User: What is the target, and where does the binder sit?

Reply: It is thioredoxin, a small redox protein, from Gammaproteobacteria. The site combines helical surface with neighboring loops. All structures and outcomes here are computed, not measured.

User: Here is the target: MHLVCSHCGAINRSPDDKDISAAKCGKCQEPIYSNSPIDLNDNTFYRYIEKNDLPVIVDFWASWCGPCKAMAPTFEKVASESDSILFAKVNTENAPSVSADAVIRSIPTLIFFHKGREIDRISGGLGEMQLKQWIMQSISKLGE

And the starting minibinder: QRLTDDEFRRLFRRFAERLSERYLERFLEGGGEDSDFDFRGFFRSQMLIMYLAFRRGKIDDREELERFIEQTEDQLEYEIRRR

Folding the sequences together gives this model.
Amino acid sequence: MHLVCSHCGAINRSPDDKDISAAKCGKCQEPIYSNSPIDLNDNTFYRYIEKNDLPVIVDFWASWCGPCKAMAPTFEKVASESDSILFAKVNTENAPSVSADAVIRSIPTLIFFHKGREIDRISGGLGEMQLKQWIMQSISKLGE
Amino acid sequence: QRLTDDEFRRLFRRFAERLSERYLERFLEGGGEDSDFDFRGFFRSQMLIMYLAFRRGKIDDREELERFIEQTEDQLEYEIRRR
Repeated sequence: MHLVCSHCGAINRSPDDKDISAAKCGKCQEPIYSNSPIDLNDNTFYRYIEKNDLPVIVDFWASWCGPCKAMAPTFEKVASESDSILFAKVNTENAPSVSADAVIRSIPTLIFFHKGREIDRISGGLGEMQLKQWIMQSISKLGE
Repeated sequence: QRLTDDEFRRLFRRFAERLSERYLERFLEGGGEDSDFDFRGFFRSQMLIMYLAFRRGKIDDREELERFIEQTEDQLEYEIRRR
């Protein structure tokens, strides 16, 4: 499978059955995978969403948003527990083009992407159980 | 119905005026100087995102724009009231 390095953006080929948590980028030698959500902006978003073979969940947030900040620890925790989904976050104040393309009307908004396509989205602050349930629902839509 | 540029500009300007005059006044009267809510950041980012969404064809009719405006106002009301 192809994975985008979280540090330099290089595209790396990894065996489908290999633990990606230990994989190193062939270009920059940093870990390809992060156990924490990575920051994306207008310059890095599309490559990451389009070129990763794993699904990517993106948390759209802003510093002015109280519910966004309240949900962030939950998003981080769920990301640290996953090994088959990539987690990212986009600060809408720093990524207006991406936010406009996604028609982000309110935040927090989570969008589940696979190979550049939006599979599902949900808005509003979620608890851990709600987030995990939404992830399961989004995964089931990949098989359709 | 597709929005024309003139229709968008009128609605956009009217909304920007409502935010910068009516809502800002309410926020400041409610103790906004002591609040952790960044009204200026909210205003700049939301208006820019709306403008770009129109220019890039992601909002192309009046109902979509009004829905965007309504959801933006709902989020602002929430942030003001939770103070």

Each round mutates the best design so far. Round one puts phenylalanine in place of Lys58, valine in place of Phe68 and glutamate in place of Thr72. What do the originals touch, and what happens?

Reply: Lys58 meets target Asp101 and Val103, Phe68 lies against target Val103, Ile104 and Arg105, and Thr72 grazes that arginine. Predicted affinity decreases sharply. No reliable pose emerges, and no single mutation can be blamed.

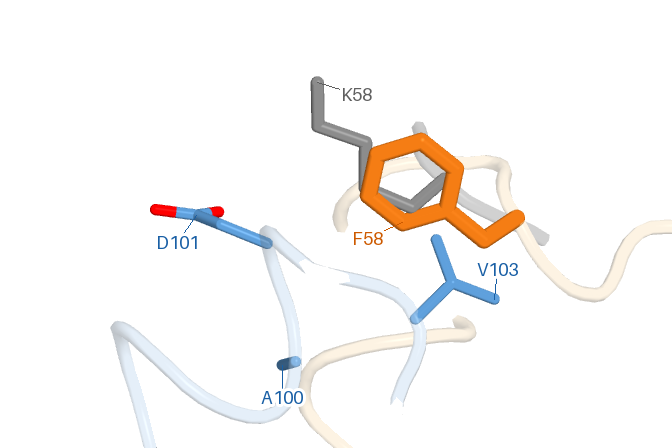
Phenylalanine in place of Lys58 near target Asp101 and Val103, with the old side chain gray, the new orange and target residues blue. In every panel, a dashed line is a polar contact in that particular model; the discussion ignores those that don't recur across predictions.

User: What about phenylalanine in place of Gln75, on the binder's third helix?

Reply: Gln75 touches target Trp64, Ser106 and Ile107, hydrogen-bonding to the Ile107 backbone. The mutation is expected to hurt greatly. The pose becomes uncertain, perhaps because phenylalanine cannot make that bond.

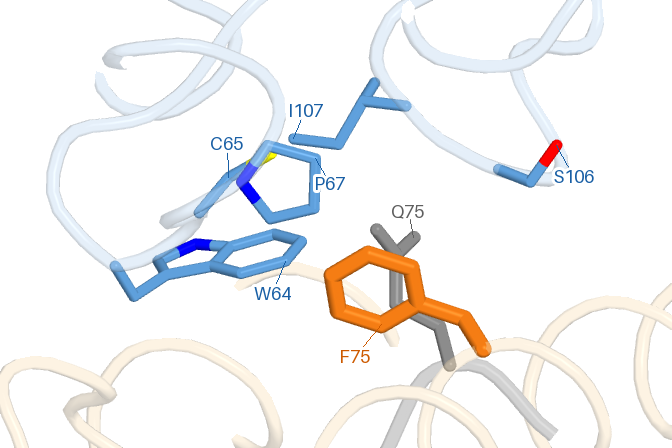
Phenylalanine in place of Gln75, near target Trp64, Ser106 and Ile107.

User: And glutamate in place of Lys58, the loop residue touching target Asp101 and Val103?

Reply: This is predicted to weaken binding severely. There is no dependable pose, but repulsion from Asp101 is a plausible cause.

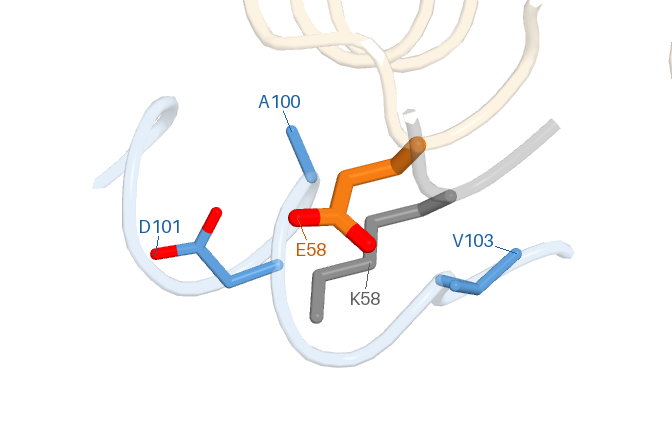
Glutamate in place of Lys58, near target Asp101 and Val103.

User: Next come phenylalanine in place of Arg56, histidine in place of Gln75 and lysine in place of Arg82.

Reply: Arg56 touches target Ser97 and forms a salt bridge with Asp101, Gln75 bonds to the target backbone, and Arg82 skims target Gly66. The set is computed to be highly unfavorable. Its placement is unresolved, though losing either polar link could contribute.

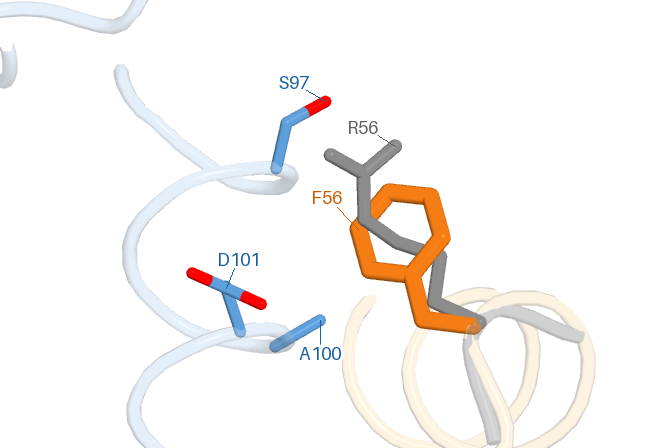
Phenylalanine in place of Arg56, near target Ser97 and Asp101.

User: How about threonine in place of Phe37, lysine in place of Asp38 and lysine in place of Gln75?

Reply: Phe37 and Gln75 both contact target Trp64, while Asp38 sits near the like-charged target Glu93. The variant is predicted to bind far more weakly, with no trustworthy pose. Any charge relief is probably outweighed by the other mutations.

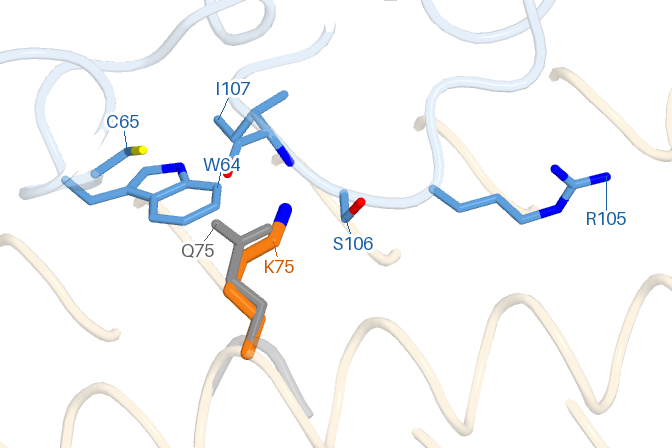
Lysine in place of Gln75 near target Trp64 and Ile107, with the variant overlaid on the earlier pose.

User: And leucine in place of Ile59, a loop residue that only brushes target Val103?

Reply: Predicted affinity decreases steeply, and the pose is unclear. So faint a contact does not explain this.

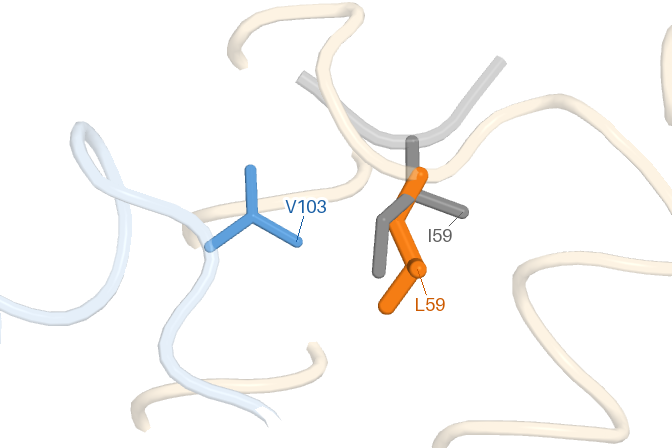
Leucine in place of Ile59, near target Val103.

User: What of glutamate in place of Asp38, near target Glu93?

Reply: Predicted binding is essentially unchanged, so the starting design stays. Glu38 grazes target Ser63, Trp64 and Lys69. Binder Phe37, Ser45 and Gln46 lose contact with Trp64 while Glu79 gains it, so gains and losses may cancel.

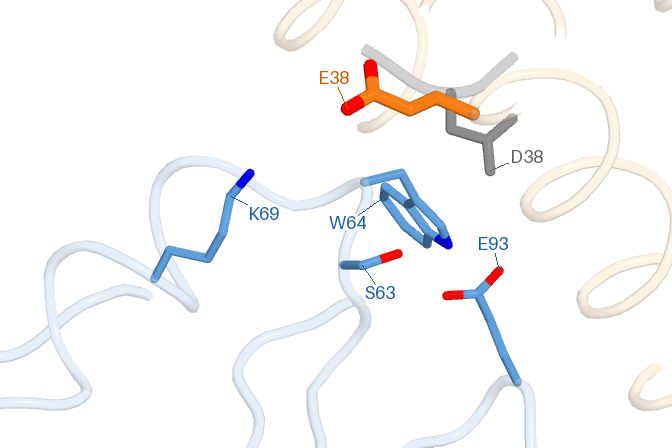
Glutamate in place of Asp38, with target Ser63, Trp64, Lys69 and Glu93.

User: Then aspartate in place of Glu79, which hydrogen-bonds to the target's Gly66 backbone?

Reply: That is expected to help, and it gives the best design so far. Asp79 only lightly touches target Trp64, Gly66 and Pro67. A shorter side chain may fit more easily, though the contacts offer no clear explanation.

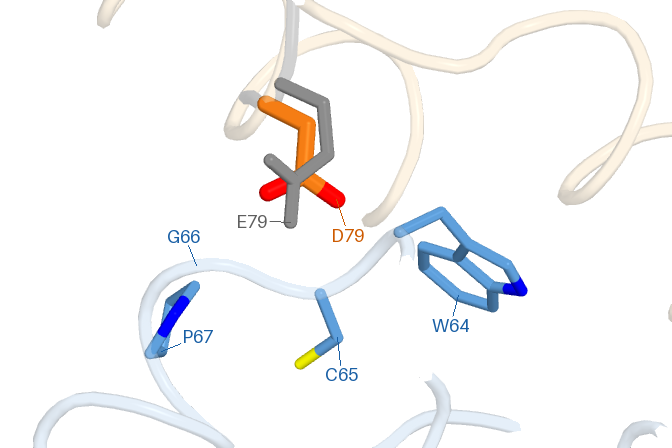
Aspartate in place of Glu79, near target Trp64, Gly66 and Pro67.

User: Now take tyrosine in place of Ala53, threonine in place of Arg56 and tryptophan in place of Phe68.

Reply: On the target, Ala53 rests against Ala100, Arg56 bonds with Ser97 and Asp101, and Phe68 covers Val103 through Arg105. Together the mutations are predicted to weaken binding greatly. No convincing pose remains; crowding at Ala100 or the lost salt bridge could be responsible.

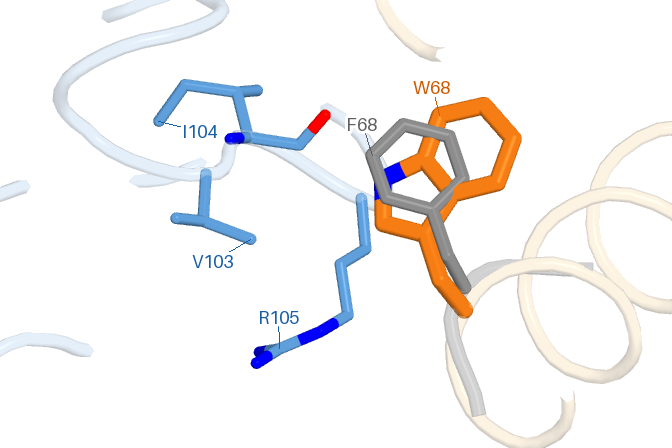
Tryptophan in place of Phe68 near target Val103, Ile104 and Arg105, with the variant overlaid on the earlier pose.

User: And tryptophan in place of Phe68 alone, against those same target residues?

Reply: Predicted affinity increases, and Trp68 is kept. It contacts target Val103 and Arg105, while binder Glu64 gains a salt bridge to Arg105. The broader ring may suit arginine's flat, charged group. The previous round's loss thus probably involves the other mutations.

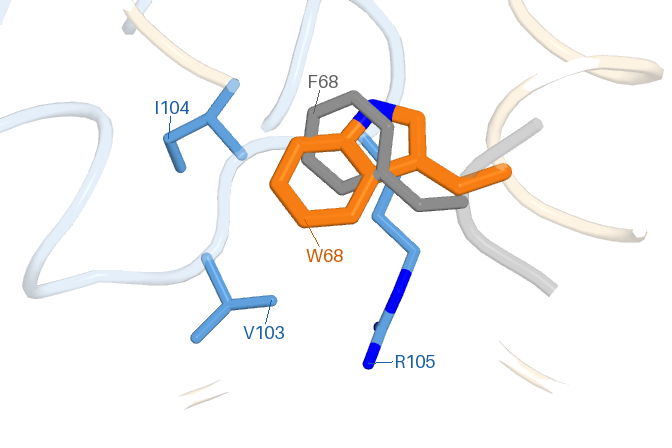
Tryptophan in place of Phe68, near target Val103, Ile104 and Arg105.

User: What about tyrosine in place of Phe42, leucine in place of Ile49 and glutamate in place of Asp79?

Reply: Phe42 touches target Trp64, and Ile49 meets target Pro96, Ser99 and Ala100. In this design Asp79 contacts Trp64 and bonds to the Gly66 backbone. The combination is expected to hurt badly. With the pose in doubt, these conservative changes cannot be separated.

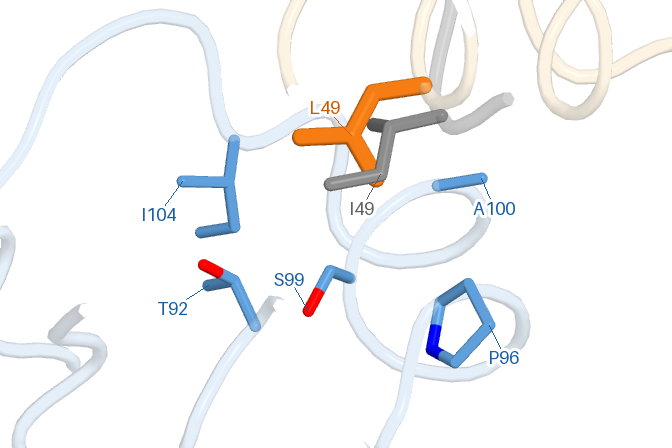
Leucine in place of Ile49, near target Pro96, Ser99 and Ala100.

User: And glycine in place of Asp38, methionine in place of Gln46 and glutamate in place of Asp79?

Reply: Asp38 neighbors target Glu93, Gln46 skims target Trp64, and Asp79 touches Trp64 and Gly66. This is computed to be unfavorable, even though Met46 lies against Trp64 and Glu79 keeps the Gly66 bond while reaching target Cys65. Restoring glutamate may contribute, given the earlier preference for aspartate.

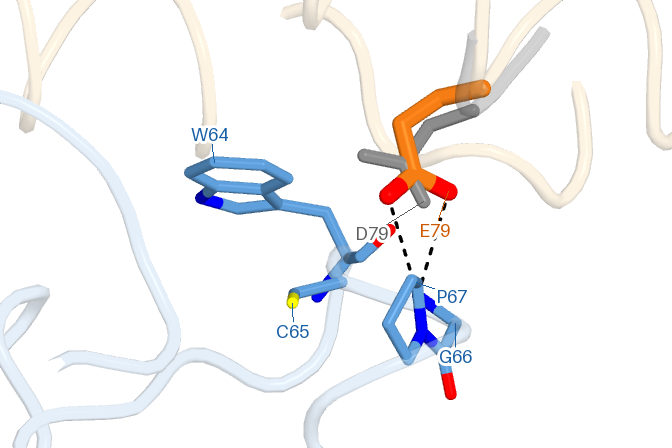
Glutamate in place of Asp79, near target Trp64, Cys65 and Gly66.

User: How does leucine in place of Phe37, the loop residue against target Trp64, fare?

Reply: The variant is predicted to bind much more weakly. Leu37 still touches Trp64, but binder Gln75 loses some contact with target Ile107. An aromatic ring may partner tryptophan better, although the size of the loss is unexplained.

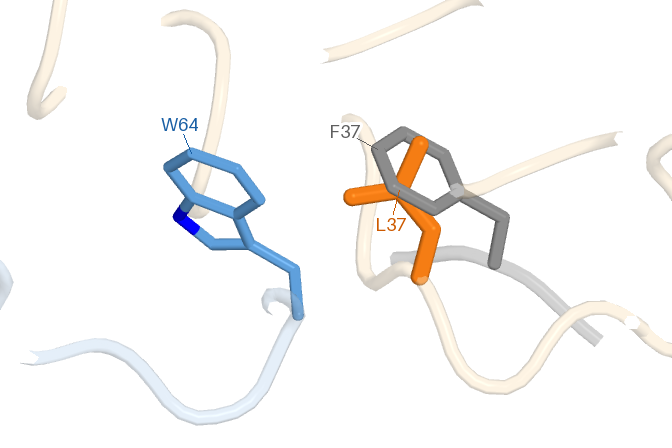
Leucine in place of Phe37, beside target Trp64.

User: And histidine in place of Gln75, which contacts target Trp64 and bonds to the Ile107 backbone?

Reply: Predicted affinity decreases dramatically. His75 touches target Ser106 and Ile107 but loses both the hydrogen bond and Trp64. Glutamine's flexible amide seems to offer a bonding geometry the other side chains tried cannot match.

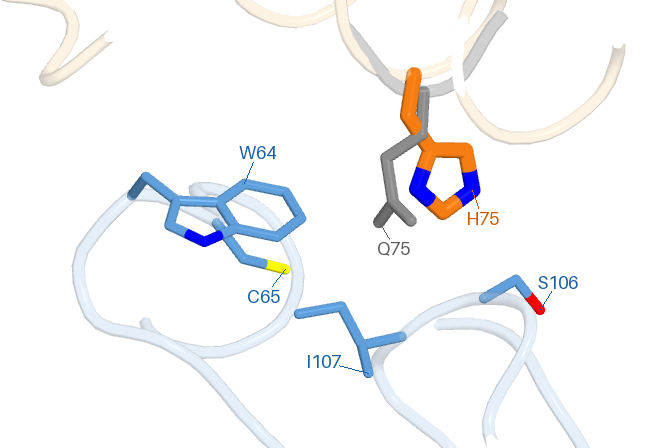
Histidine in place of Gln75, near target Trp64, Ser106 and Ile107.

User: Next are arginine in place of Asp60, glycine in place of Gln71 and tyrosine in place of Thr72.

Reply: Asp60 has no lasting target contact, Gln71 lies against target Arg105, and Thr72 grazes it. The set is predicted to strengthen binding and carries forward. Tyr72 and binder Arg67 now rest against Arg105, though binder Glu64 loses its salt bridge. Gly71 makes only faint contact and Arg60 none that persists. Glycine may make room for the ring, but no mutation is isolated.

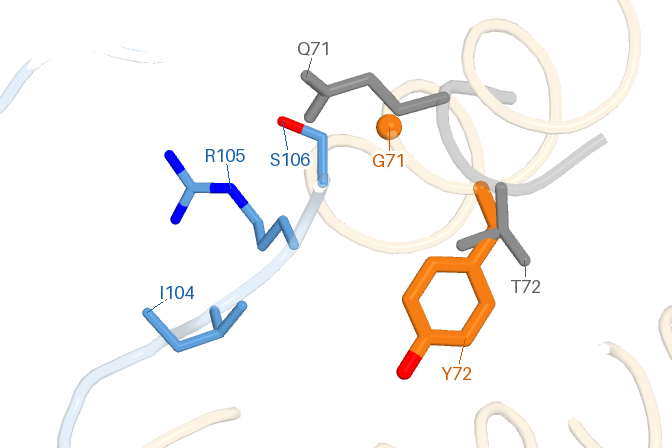
Glycine in place of Gln71 and tyrosine in place of Thr72, near target Arg105 and Ser106.

User: What about glutamine in place of Leu52, which sits against target Pro96?

Reply: The effect is computed to be roughly neutral, so leucine stays. Gln52 brushes target Pro96, Ser97 and Ala100, suggesting that close hydrophobic contact is dispensable here.

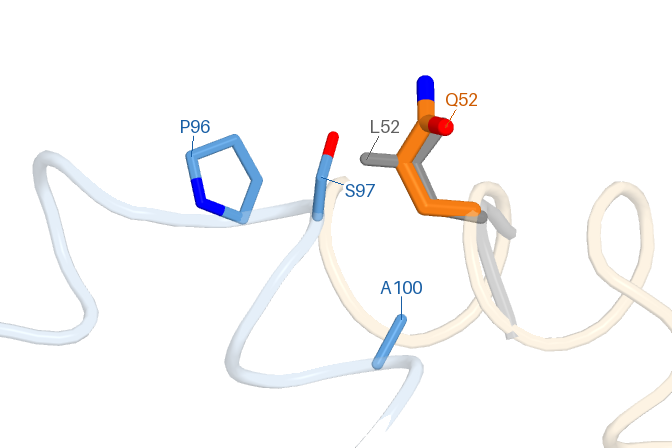
Glutamine in place of Leu52, near target Pro96, Ser97 and Ala100.

User: And alanine in place of Gly71, alanine in place of Asp79 and glutamine in place of Arg83?

Reply: Gly71 skims target Arg105 and Ser106, Asp79 bonds to the target's Gly66 backbone, and Arg83 has no persistent partner. This variant is predicted to bind more tightly and is kept. Ala71 meets Arg105, and binder Gln75 gains a bond to that residue's backbone, while Ala79 and Gln83 lack steady contacts. Alanine may stabilize the helix, but the credit cannot be divided.

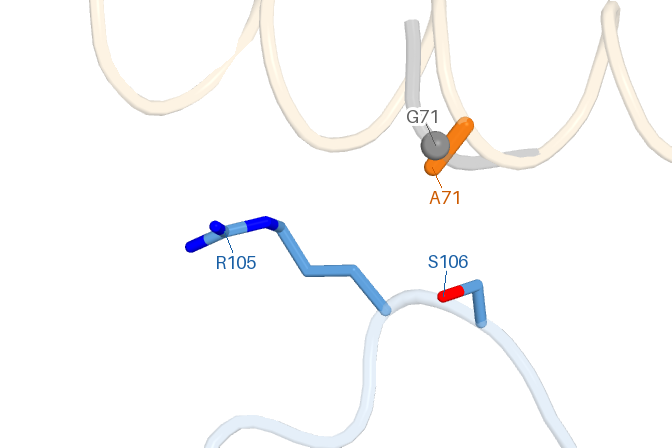
Alanine in place of Gly71, near target Arg105 and Ser106.

User: Which design is best overall?

Reply: That last one, with Arg60, Trp68, Ala71, Tyr72, Ala79 and Gln83. It has a confidently modelled interface and far higher predicted affinity than the start: QRLTDDEFRRLFRRFAERLSERYLERFLEGGGEDSDFDFRGFFRSQMLIMYLAFRRGKIRDREELERWIEAYEDQLEYAIRRQ

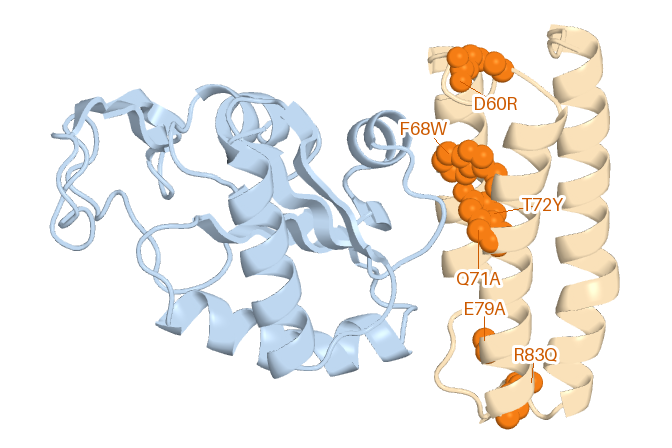
The final complex, with the target pale blue, the binder pale orange and side chains that differ from the start as orange spheres.

User: What does this target want from a binder?

Reply: The predictions favor aromatic company for target Trp64, from Phe37 and Phe42, and for target Arg105, from Trp68 and probably Tyr72 beside a small residue at 71. They favor glutamine at 75, bonding to the target's loop backbone, and positive Arg56 and Lys58 near target Asp101. Nonpolar Leu48, Ile49 and Ala53 cover the target helix around Pro96 and Ala100, though evidence on Ile49, Ala53 and Arg56 comes only from combined mutations. Position 79 seems to prefer a short side chain and need no hydrogen bond, while 52 tolerates glutamine.

The predictions argue against replacing Gln75, an acid at 58, and leucine at 37 or 59.